# Mutating a minibinder against Legionella IMP dehydrogenase

The target is IMP dehydrogenase from Legionella, possibly a single domain of it.

Target sequence: MEIKEAMTENPTYCHPDSTLRELAKVMKSLDTGVIPIGDGEKLHGIVTDRDITLSLAEEAHPDQTKARDIMHKGVYYCYEEDTIEKAAQDMSKLQVRRLIVLDNEKNKKMVGILSIGDIARATHDKQTCGKVINQVSEERQSAH

Starting binder: MSEEEREYRRKRRKIILDMIEILIEFLANGGKSEEDYREFYRKLKELDEKYQGELRDIIEKYGDNPELLIRELIFYFVLN

Predicted starting complex, target first:
Amino acid sequence: MEIKEAMTENPTYCHPDSTLRELAKVMKSLDTGVIPIGDGEKLHGIVTDRDITLSLAEEAHPDQTKARDIMHKGVYYCYEEDTIEKAAQDMSKLQVRRLIVLDNEKNKKMVGILSIGDIARATHDKQTCGKVINQVSEERQSAH
Amino acid sequence: MSEEEREYRRKRRKIILDMIEILIEFLANGGKSEEDYREFYRKLKELDEKYQGELRDIIEKYGDNPELLIRELIFYFVLN
């Protein structure tokens, strides 16, 4: 299975100077819990709804706190025509839960985001057609 | 993963995003006066009704303590 078949399509990103309020508004508008952060030339990180919620619990001001202040720095890439098996290996090696999906190595255009959850859903659906899923789903439910 | 489980995850994400919006309004208004908390609480109860009592137990148990209510809402959605 190729990554493009399992990924969440999301061509939208926010600027590092976007506020928490702006990020939350974009998340709600797109019905997504994750937004890449970039400046049109480079992606710098990602922000999740979990990150926003935890920042608000620490009383961050939603109009003065910026994406750059709370984002997970560093982005890791994969290509939409690569296999989900390769992506899972890369996530394990890099110890990350998400990869930014690019169209190809030449253009490097962001076309989506691949998560551990996306891989688990794709793998579970395939195995449900022919087999019982074992240890991976039980152990990895805490990762959500 | 069952269709019911996928539907629950979509519902849970929508609740989290709505809760974030309510929290943002509360904190942007200062978030310390009785009036600010009363408005926050009112909006939180509307959210609970929208999602068929999903938050009822947390609101009833912690509603008298704003700081604790907010903390327990966050734990309910972020840590579960």
């Amino acid at each position: 299975m190729e990554i493009k078949e399992a990924m969440t399509e999301n061509p939208t990103y926010c600027h590092p100077d976007s506020t928490l309020r702006e990020l939350a508004k974009v998340m709600k508008s797109l019905d997504t819990g994750v937004i890449p952060i970039g400046d049109g030339e480079k992606l710098h990180g990602i922000v999740t709804d979990r990150d926003i919620t935890l920042s608000l619990a620490e009383e961050a001001h939603p109009d003065q706190t910026k994406a750059r202040d709370i984002m997970h720095k560093g982005v890791y890439y994969c290509y939409e025509e690569d296999t989900i098996e390769k992506a899972a290996q890369d996530m394990s090696k890099l110890q990350v839960r998400r990869l930014i999906v690019l169209d190809n190595e030449k253009n490097k255009k962001m076309v989506g985001i691949l998560s551990i959850g996306d891989i688990a859903r794709a793998t579970h659906d395939k195995q449900t057609c022919g087999k019982v899923i074992n240890q991976v789903s039980e152990e990895r439910q805490s990762a959500h | 993963m069952s269709e019911e489980e996928r539907e629950y995850r979509r519902k849970r994400r929508k609740i989290i995003l709505d809760m974030i919006e309510i929290l943002i309004e509360f904190l942007a208004n200062g978030g310390k006066s009785e009036e600010d908390y009363r408005e926050f609480y009112r909006k939180l109860k509307e959210l609970d009704e929208k999602y068929q009592g999903e938050l009822r137990d947390i609101i009833e148990k912690y509603g008298d303590n704003p700081e604790l209510l907010i903390r327990e809402l966050i734990f309910y959605f972020v840590l579960n």

Every structure and every verdict on binding here comes from computation, not measurement.

## Helix 1 and its charged partners

What do Ile16Lys and Ala28Pro do to the starting binder? In its first helix, Ile16 rests on target Asp49, while Ala28 grazes target Arg21, Pro62 and Asp63. The pair is predicted to be beneficial and becomes the incumbent, the best design so far. Lys16 adds a salt bridge to Asp49, and Pro28 settles against target His61 and Pro62. Either could explain the gain.

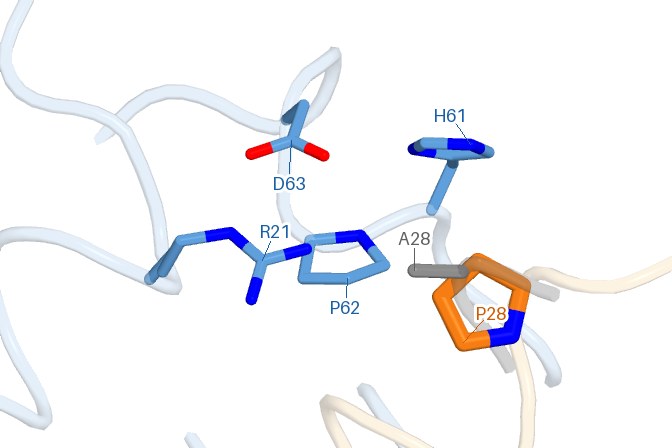
Ala28Pro near target Arg21, His61, Pro62 and Asp63, with the old side chain gray, the new one orange and target residues blue. Dashes in these pictures mark polar contacts in a single prediction; the text goes by what most predictions agree on, which may be fewer bonds.

How does the incumbent take Arg13Lys, Glu25Ala and Val78Ala? Arg13 pairs with target Asp31 and touches Thr32, and Glu25 pairs with target Arg21. Val78, in helix 4, meets target Thr53 and Leu54 and hydrogen-bonds through the backbone to Arg50. The mutant ranks far lower. Both salt bridges and the Thr53 contact disappear, and these losses may add up.

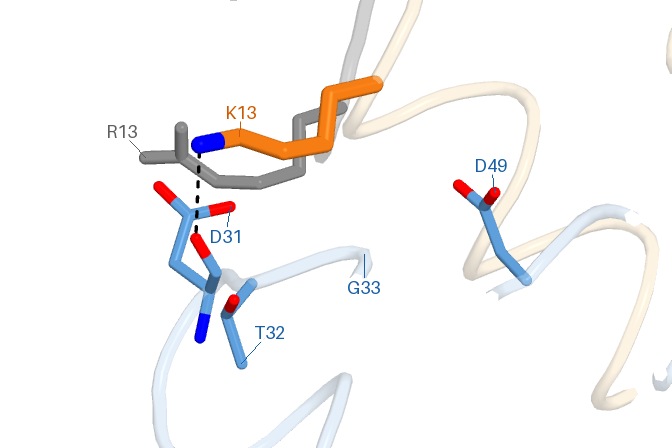
Arg13Lys beside target Asp31, Thr32 and Gly33.

What about Lys14Asn, Lys16Tyr and Leu17Ser? The old residues respectively brush target Asp31, pair with Asp49 and lie against Met27. This mutant is predicted to bind much more weakly, with no reliable placement on the target. Removing two positive charges near aspartates, plus a nonpolar contact, is a plausible cause.

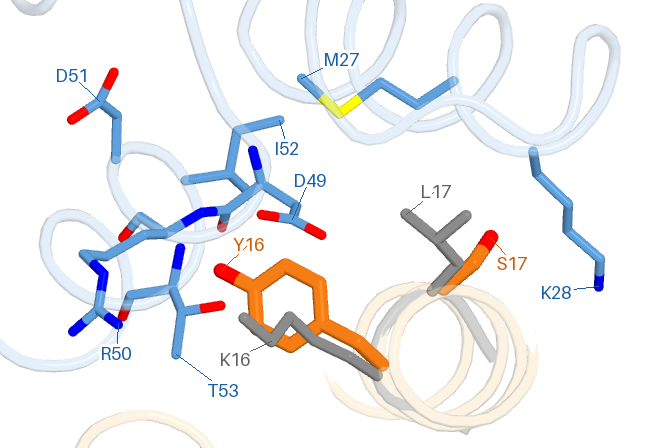
Lys16Tyr and Leu17Ser laid onto the incumbent's pose, near target Met27 and Asp49.

How do Glu21Leu and Leu23Asp fare, given that Glu21 forms a salt bridge with target Lys28 and Leu23 leans on target Leu56? They are expected to hurt badly. Leu21 still finds target Ala24 and Lys28, but Asp23 hardly reaches Leu56. A carboxylate in that greasy spot is the likelier problem.

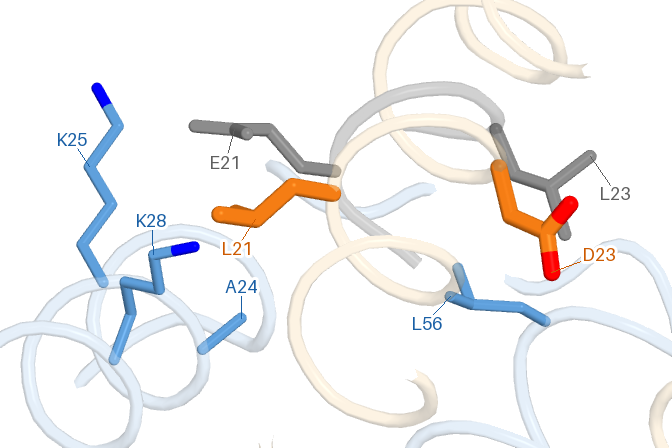
Glu21Leu and Leu23Asp with target Ala24, Lys28 and Leu56.

What happens with Arg13Tyr, Leu17Trp and Ile74Tyr? Arg13 engages target Asp31 and Thr32, Leu17 covers Met27, and Ile74 in helix 4 sits on Thr53 and Ala57. The combination is predicted to be strongly deleterious. No dependable pose emerges, perhaps because three large rings crowd the interface.

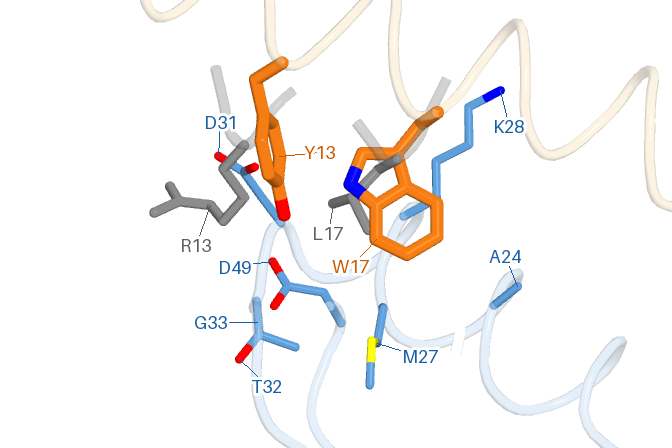
Leu17Trp and Arg13Tyr near target Met27, Asp31 and Thr32.

Where do Met1Glu, Glu21Asp and Glu25Tyr lead? Met1 has no lasting contact in this incumbent, while the glutamates pair with target Lys28 and Arg21. The mutant ranks far below the incumbent, and its position is uncertain. Shortening one acid and removing the other may disrupt both pairings.

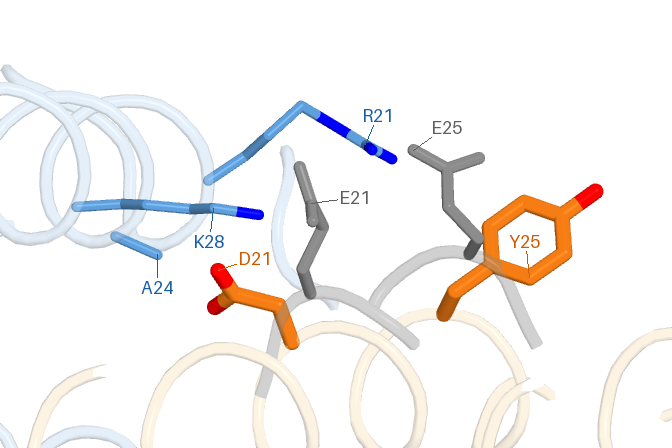
Glu21Asp and Glu25Tyr laid onto the incumbent's pose, near target Arg21 and Lys28.

Suppose Glu21Asp comes with Ile24Ala and Val78Ile instead? Glu21 pairs with target Lys28, Ile24 nestles among target Arg21, Leu56 and Pro62, and Val78 meets Arg50, Thr53 and Leu54. Predicted binding is again much weaker, with no trustworthy pose. Alanine probably leaves a gap at 24, though the other mutations may share the blame.

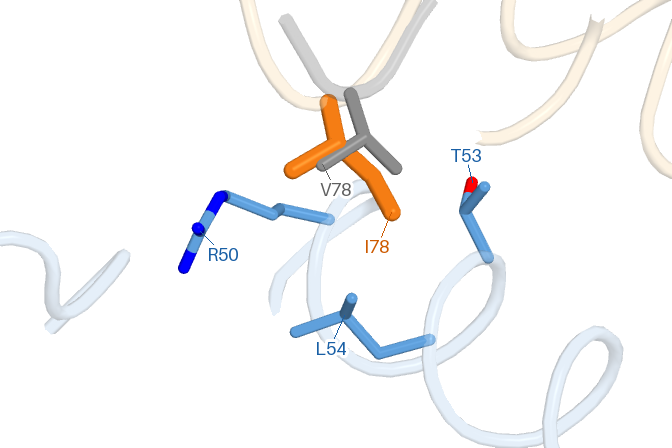
Val78Ile beside target Arg50, Thr53 and Leu54.

And if Glu21Asp is joined only by Arg13Ala, altering the binder's partners for target Lys28 and Asp31? The pair is expected to hurt severely, and the binder finds no convincing position. Aspartate may be too short at 21, but it is never tested alone, and Ala13 also gives up most of a side chain.

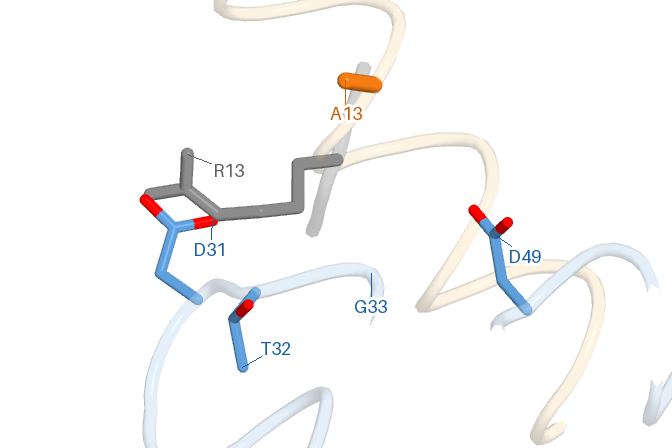
Arg13Ala near target Asp31, Thr32 and Gly33.

## The surface around target Leu56

What follows from Ile20Asn, Leu23Glu and Val78Asn? The old side chains touch target Ile52, Leu56 and the Thr53–Leu54 pair, respectively. The set is predicted to be highly deleterious and yields no reliable complex. Polar groups probably pay too much to shed water against this largely nonpolar surface.

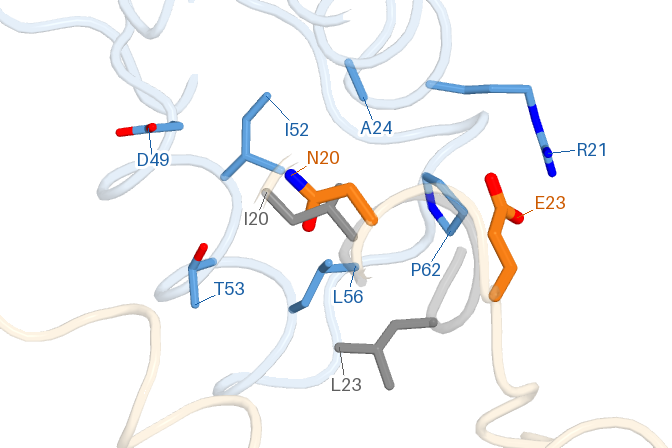
Ile20Asn and Leu23Glu laid onto the incumbent's pose, near target Ile52 and Leu56.

How about Ile24Met, Ile74Val and Val78Ala? Ile24 contacts target Arg21, Leu56 and Pro62, Ile74 contacts Thr53 and Ala57, and Val78 contacts Arg50, Thr53 and Leu54. The mutant ranks lower. Yet all those partners remain, Met24 adds target Leu20 and Ala24, and Val74 adds Leu56, so the contacts do not explain the drop.

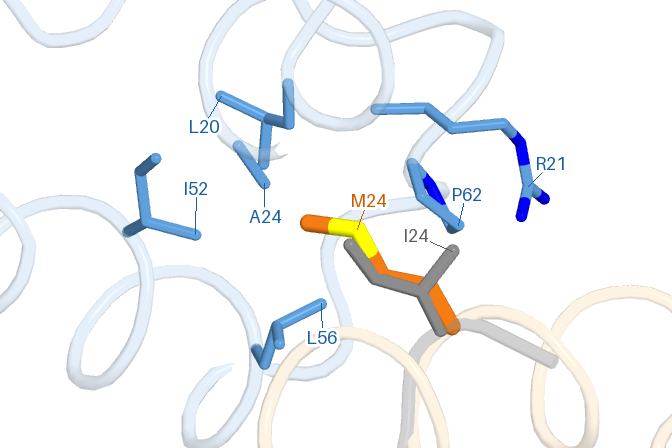
Ile24Met among target Leu20, Arg21, Ala24, Leu56 and Pro62.

What do Leu27Val, Pro28Ala and Asn29Lys do at the end of helix 1? Leu27 lies on target Leu56, Pro28 touches His61 and Pro62, and Asn29 has no regular partner. This mutant is predicted to bind more tightly and becomes the incumbent, keeping Lys16. Val27 reaches target Glu59 as well as Leu56, the restored Ala28 retains Pro62, and Lys29 stays free. Alanine may suit the helix better than proline, but no mutation can be credited alone.

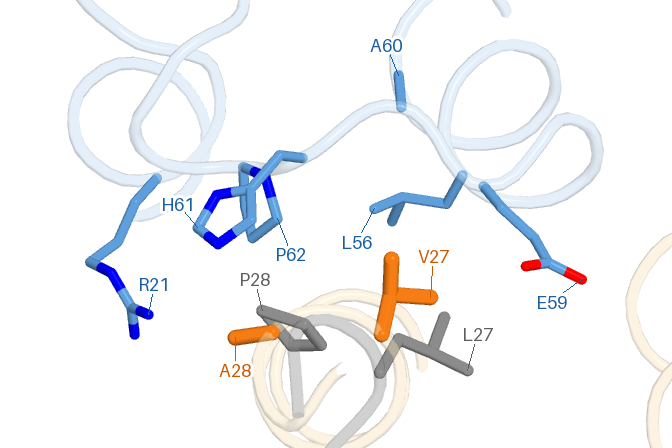
Pro28Ala and Leu27Val near target Leu56, Glu59, His61 and Pro62.

What comes of Arg13Leu and Glu25Ile, which replace the salt-bridge partners of target Asp31 and Arg21? The pair is predicted to be neutral and is not kept. Leu13 still lies against Asp31 and Thr32, Ile25 loses touch with the target, and binder Ile20 picks up target Ile52. Neither bridge seems essential here, and packing may substitute for charge at 13.

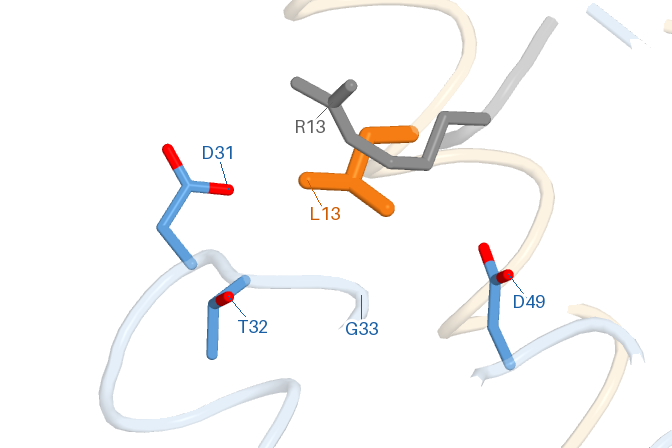
Arg13Leu beside target Asp31 and Thr32.

What is the effect of Leu23Phe, Leu44Val and Ile70Phe? Leu23 now only skims target Leu56, and Leu44 in helix 2 and Ile70 in helix 4 have no steady contact. The trio is expected to help and is carried forward as the incumbent. Both rings lightly touch Leu56, Phe23 also brushes target Thr53, and Val44 stays out of contact. Such faint contacts explain little, so better packing within the binder may contribute.

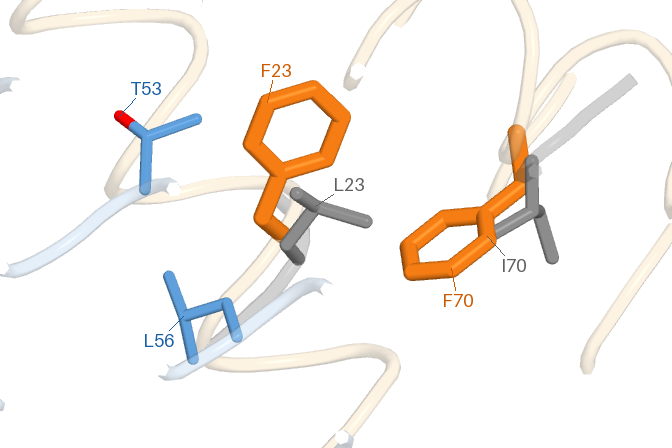
Leu23Phe and Ile70Phe near target Thr53 and Leu56.

## Helix 1 from end to end

How much do Arg6Leu and Asp64Pro matter? Arg6 pairs with target Asp125, and Asp64 sits in a loop without a target partner. The mutant ranks about level, so the incumbent stays. Leu6 merely grazes target Arg121 and Pro64 makes no lasting contact, suggesting that this outlying salt bridge is dispensable.

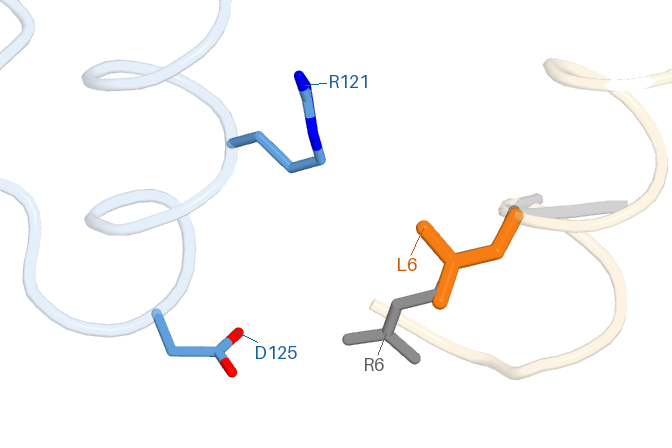
Arg6Leu near target Arg121 and Asp125.

What of Glu25Pro, Ala28Val and Phe70Tyr? The old residues pair with target Arg21, touch Pro62 and skim Leu56, respectively. The prediction is strongly deleterious. Val28 adds target His61, but Pro25 and Tyr70 have no steady partners. Binder Ile20 shifts from target Asp49 to Ile52, and binder Lys32 loses its bridge to Glu59. Since isoleucine is tolerated at 25, distortion of the helix by proline is a likelier cause than the lost charge.

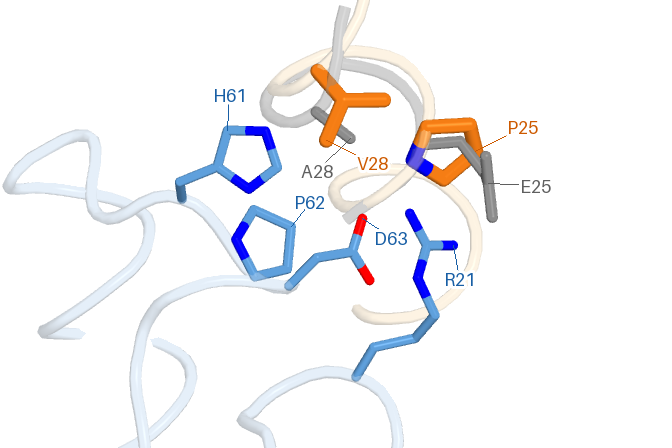
Ala28Val and Glu25Pro near target Arg21, His61 and Pro62.

How does the binder respond to Met1Phe, Lys14Arg and Glu21Leu? Met1 here touches target Arg121 and hydrogen-bonds through the backbone to Asp125, Lys14 brushes Asp31, and Glu21 pairs with Lys28. Little change is expected, and the mutant is set aside. Phe1 only skims Arg121, Arg14 gains a bridge to Asp31, and Leu21 rests on target Ala24 and Lys28. Gains may offset losses, and the tolerance of Leu21 points to Asp23 as the trouble in their earlier pairing.

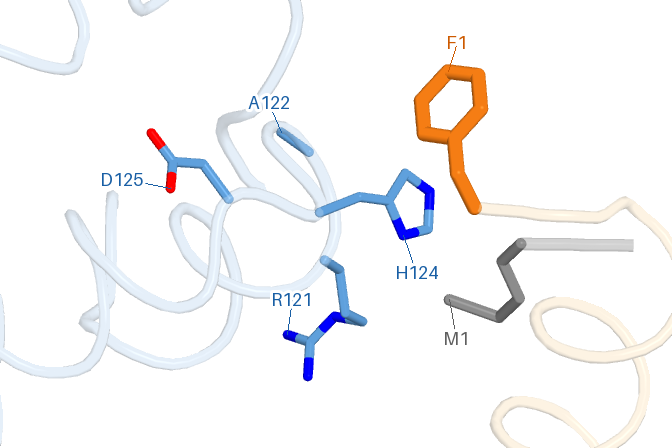
Met1Phe near target Arg121, His124 and Asp125.

What happens under Lys16Leu, Leu17Phe and Ile24His? Lys16 pairs with target Asp49, Leu17 covers Met27, and Ile24 fits among Arg21, Leu56 and Pro62. Binding is predicted to be far weaker, with no credible pose. The lost charge, the bulkier ring at 17 and the polar ring at 24 could each contribute.

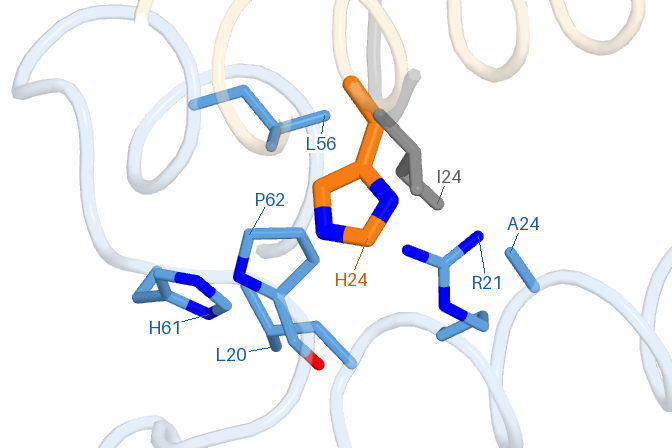
Ile24His laid onto the incumbent's pose, among target Arg21, Leu56 and Pro62.

How do Arg13Tyr, Lys14Arg and Ala28Tyr compare? Arg13 holds target Asp31 and Thr32, Lys14 brushes Asp31, and Ala28 touches Pro62. The mutant ranks much lower. Tyr13 hydrogen-bonds to the backbone of target Thr32 and Gly33, Arg14 takes over the Asp31 bridge, and Tyr28 trades Pro62 for His61. The contacts do not account for so large a fall, though Arg14's earlier tolerance casts suspicion on the tyrosines.

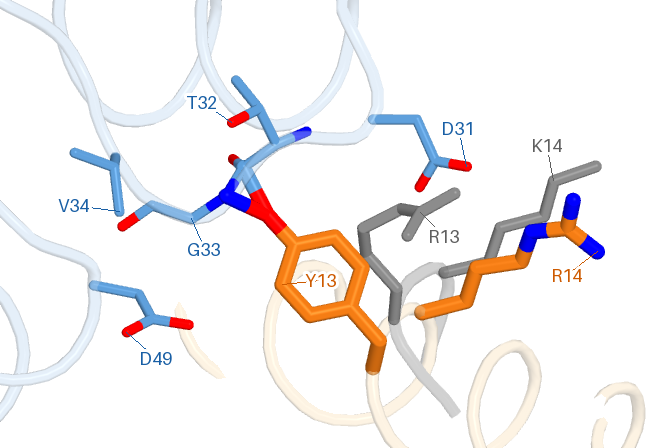
Arg13Tyr and Lys14Arg near target Asp31, Thr32 and Gly33.

## What the target wants

The best design carries Ile16Lys, Leu23Phe, Leu27Val, Asn29Lys, Leu44Val and Ile70Phe. It ranks far above the start, with a confidently predicted interface.

Final binder: MSEEEREYRRKRRKIKLDMIEIFIEFVAKGGKSEEDYREFYRKVKELDEKYQGELRDIIEKYGDNPELLFRELIFYFVLN

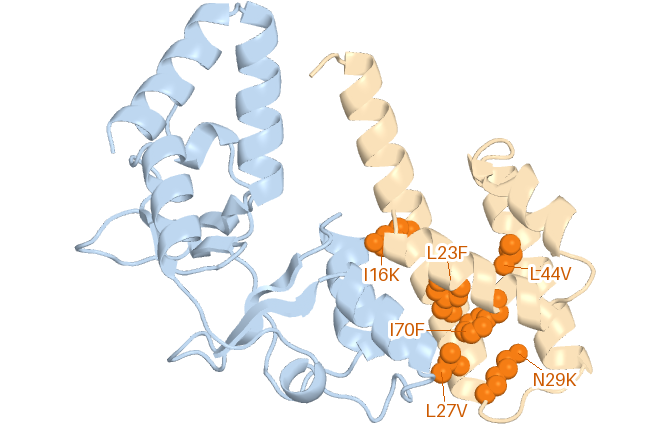
The final complex, with the target pale blue, the binder pale orange and side chains that differ from the start as orange spheres.

The predictions favor a nonpolar binder face: Leu17 on target Met27, Ile20 against Asp49, Ile24 and Val27 around Leu56, Ile74 on Leu56 and Ala57, and Val78 on Thr53 and Leu54. Phenylalanines at 23 and 70 suit its margin, and a small alanine at 28 suits target Pro62.

Among charges, they favor Lys16 opposite target Asp49. Binder Arg13, Asp18, Glu21, Glu25 and Lys32 complement target Asp31, Lys28, Arg21 and Glu59, but large aliphatic residues are tolerated at 13, 21 and 25, as is leucine at 6.

The features to avoid, each inferred from combined mutations, are acids at 23, asparagine at 20 or 78, aspartate at 21, proline at 25, tyrosine at 13 or 28, and replacements for Leu17 or Ile24. Extra contacts alone do not reliably improve predicted binding.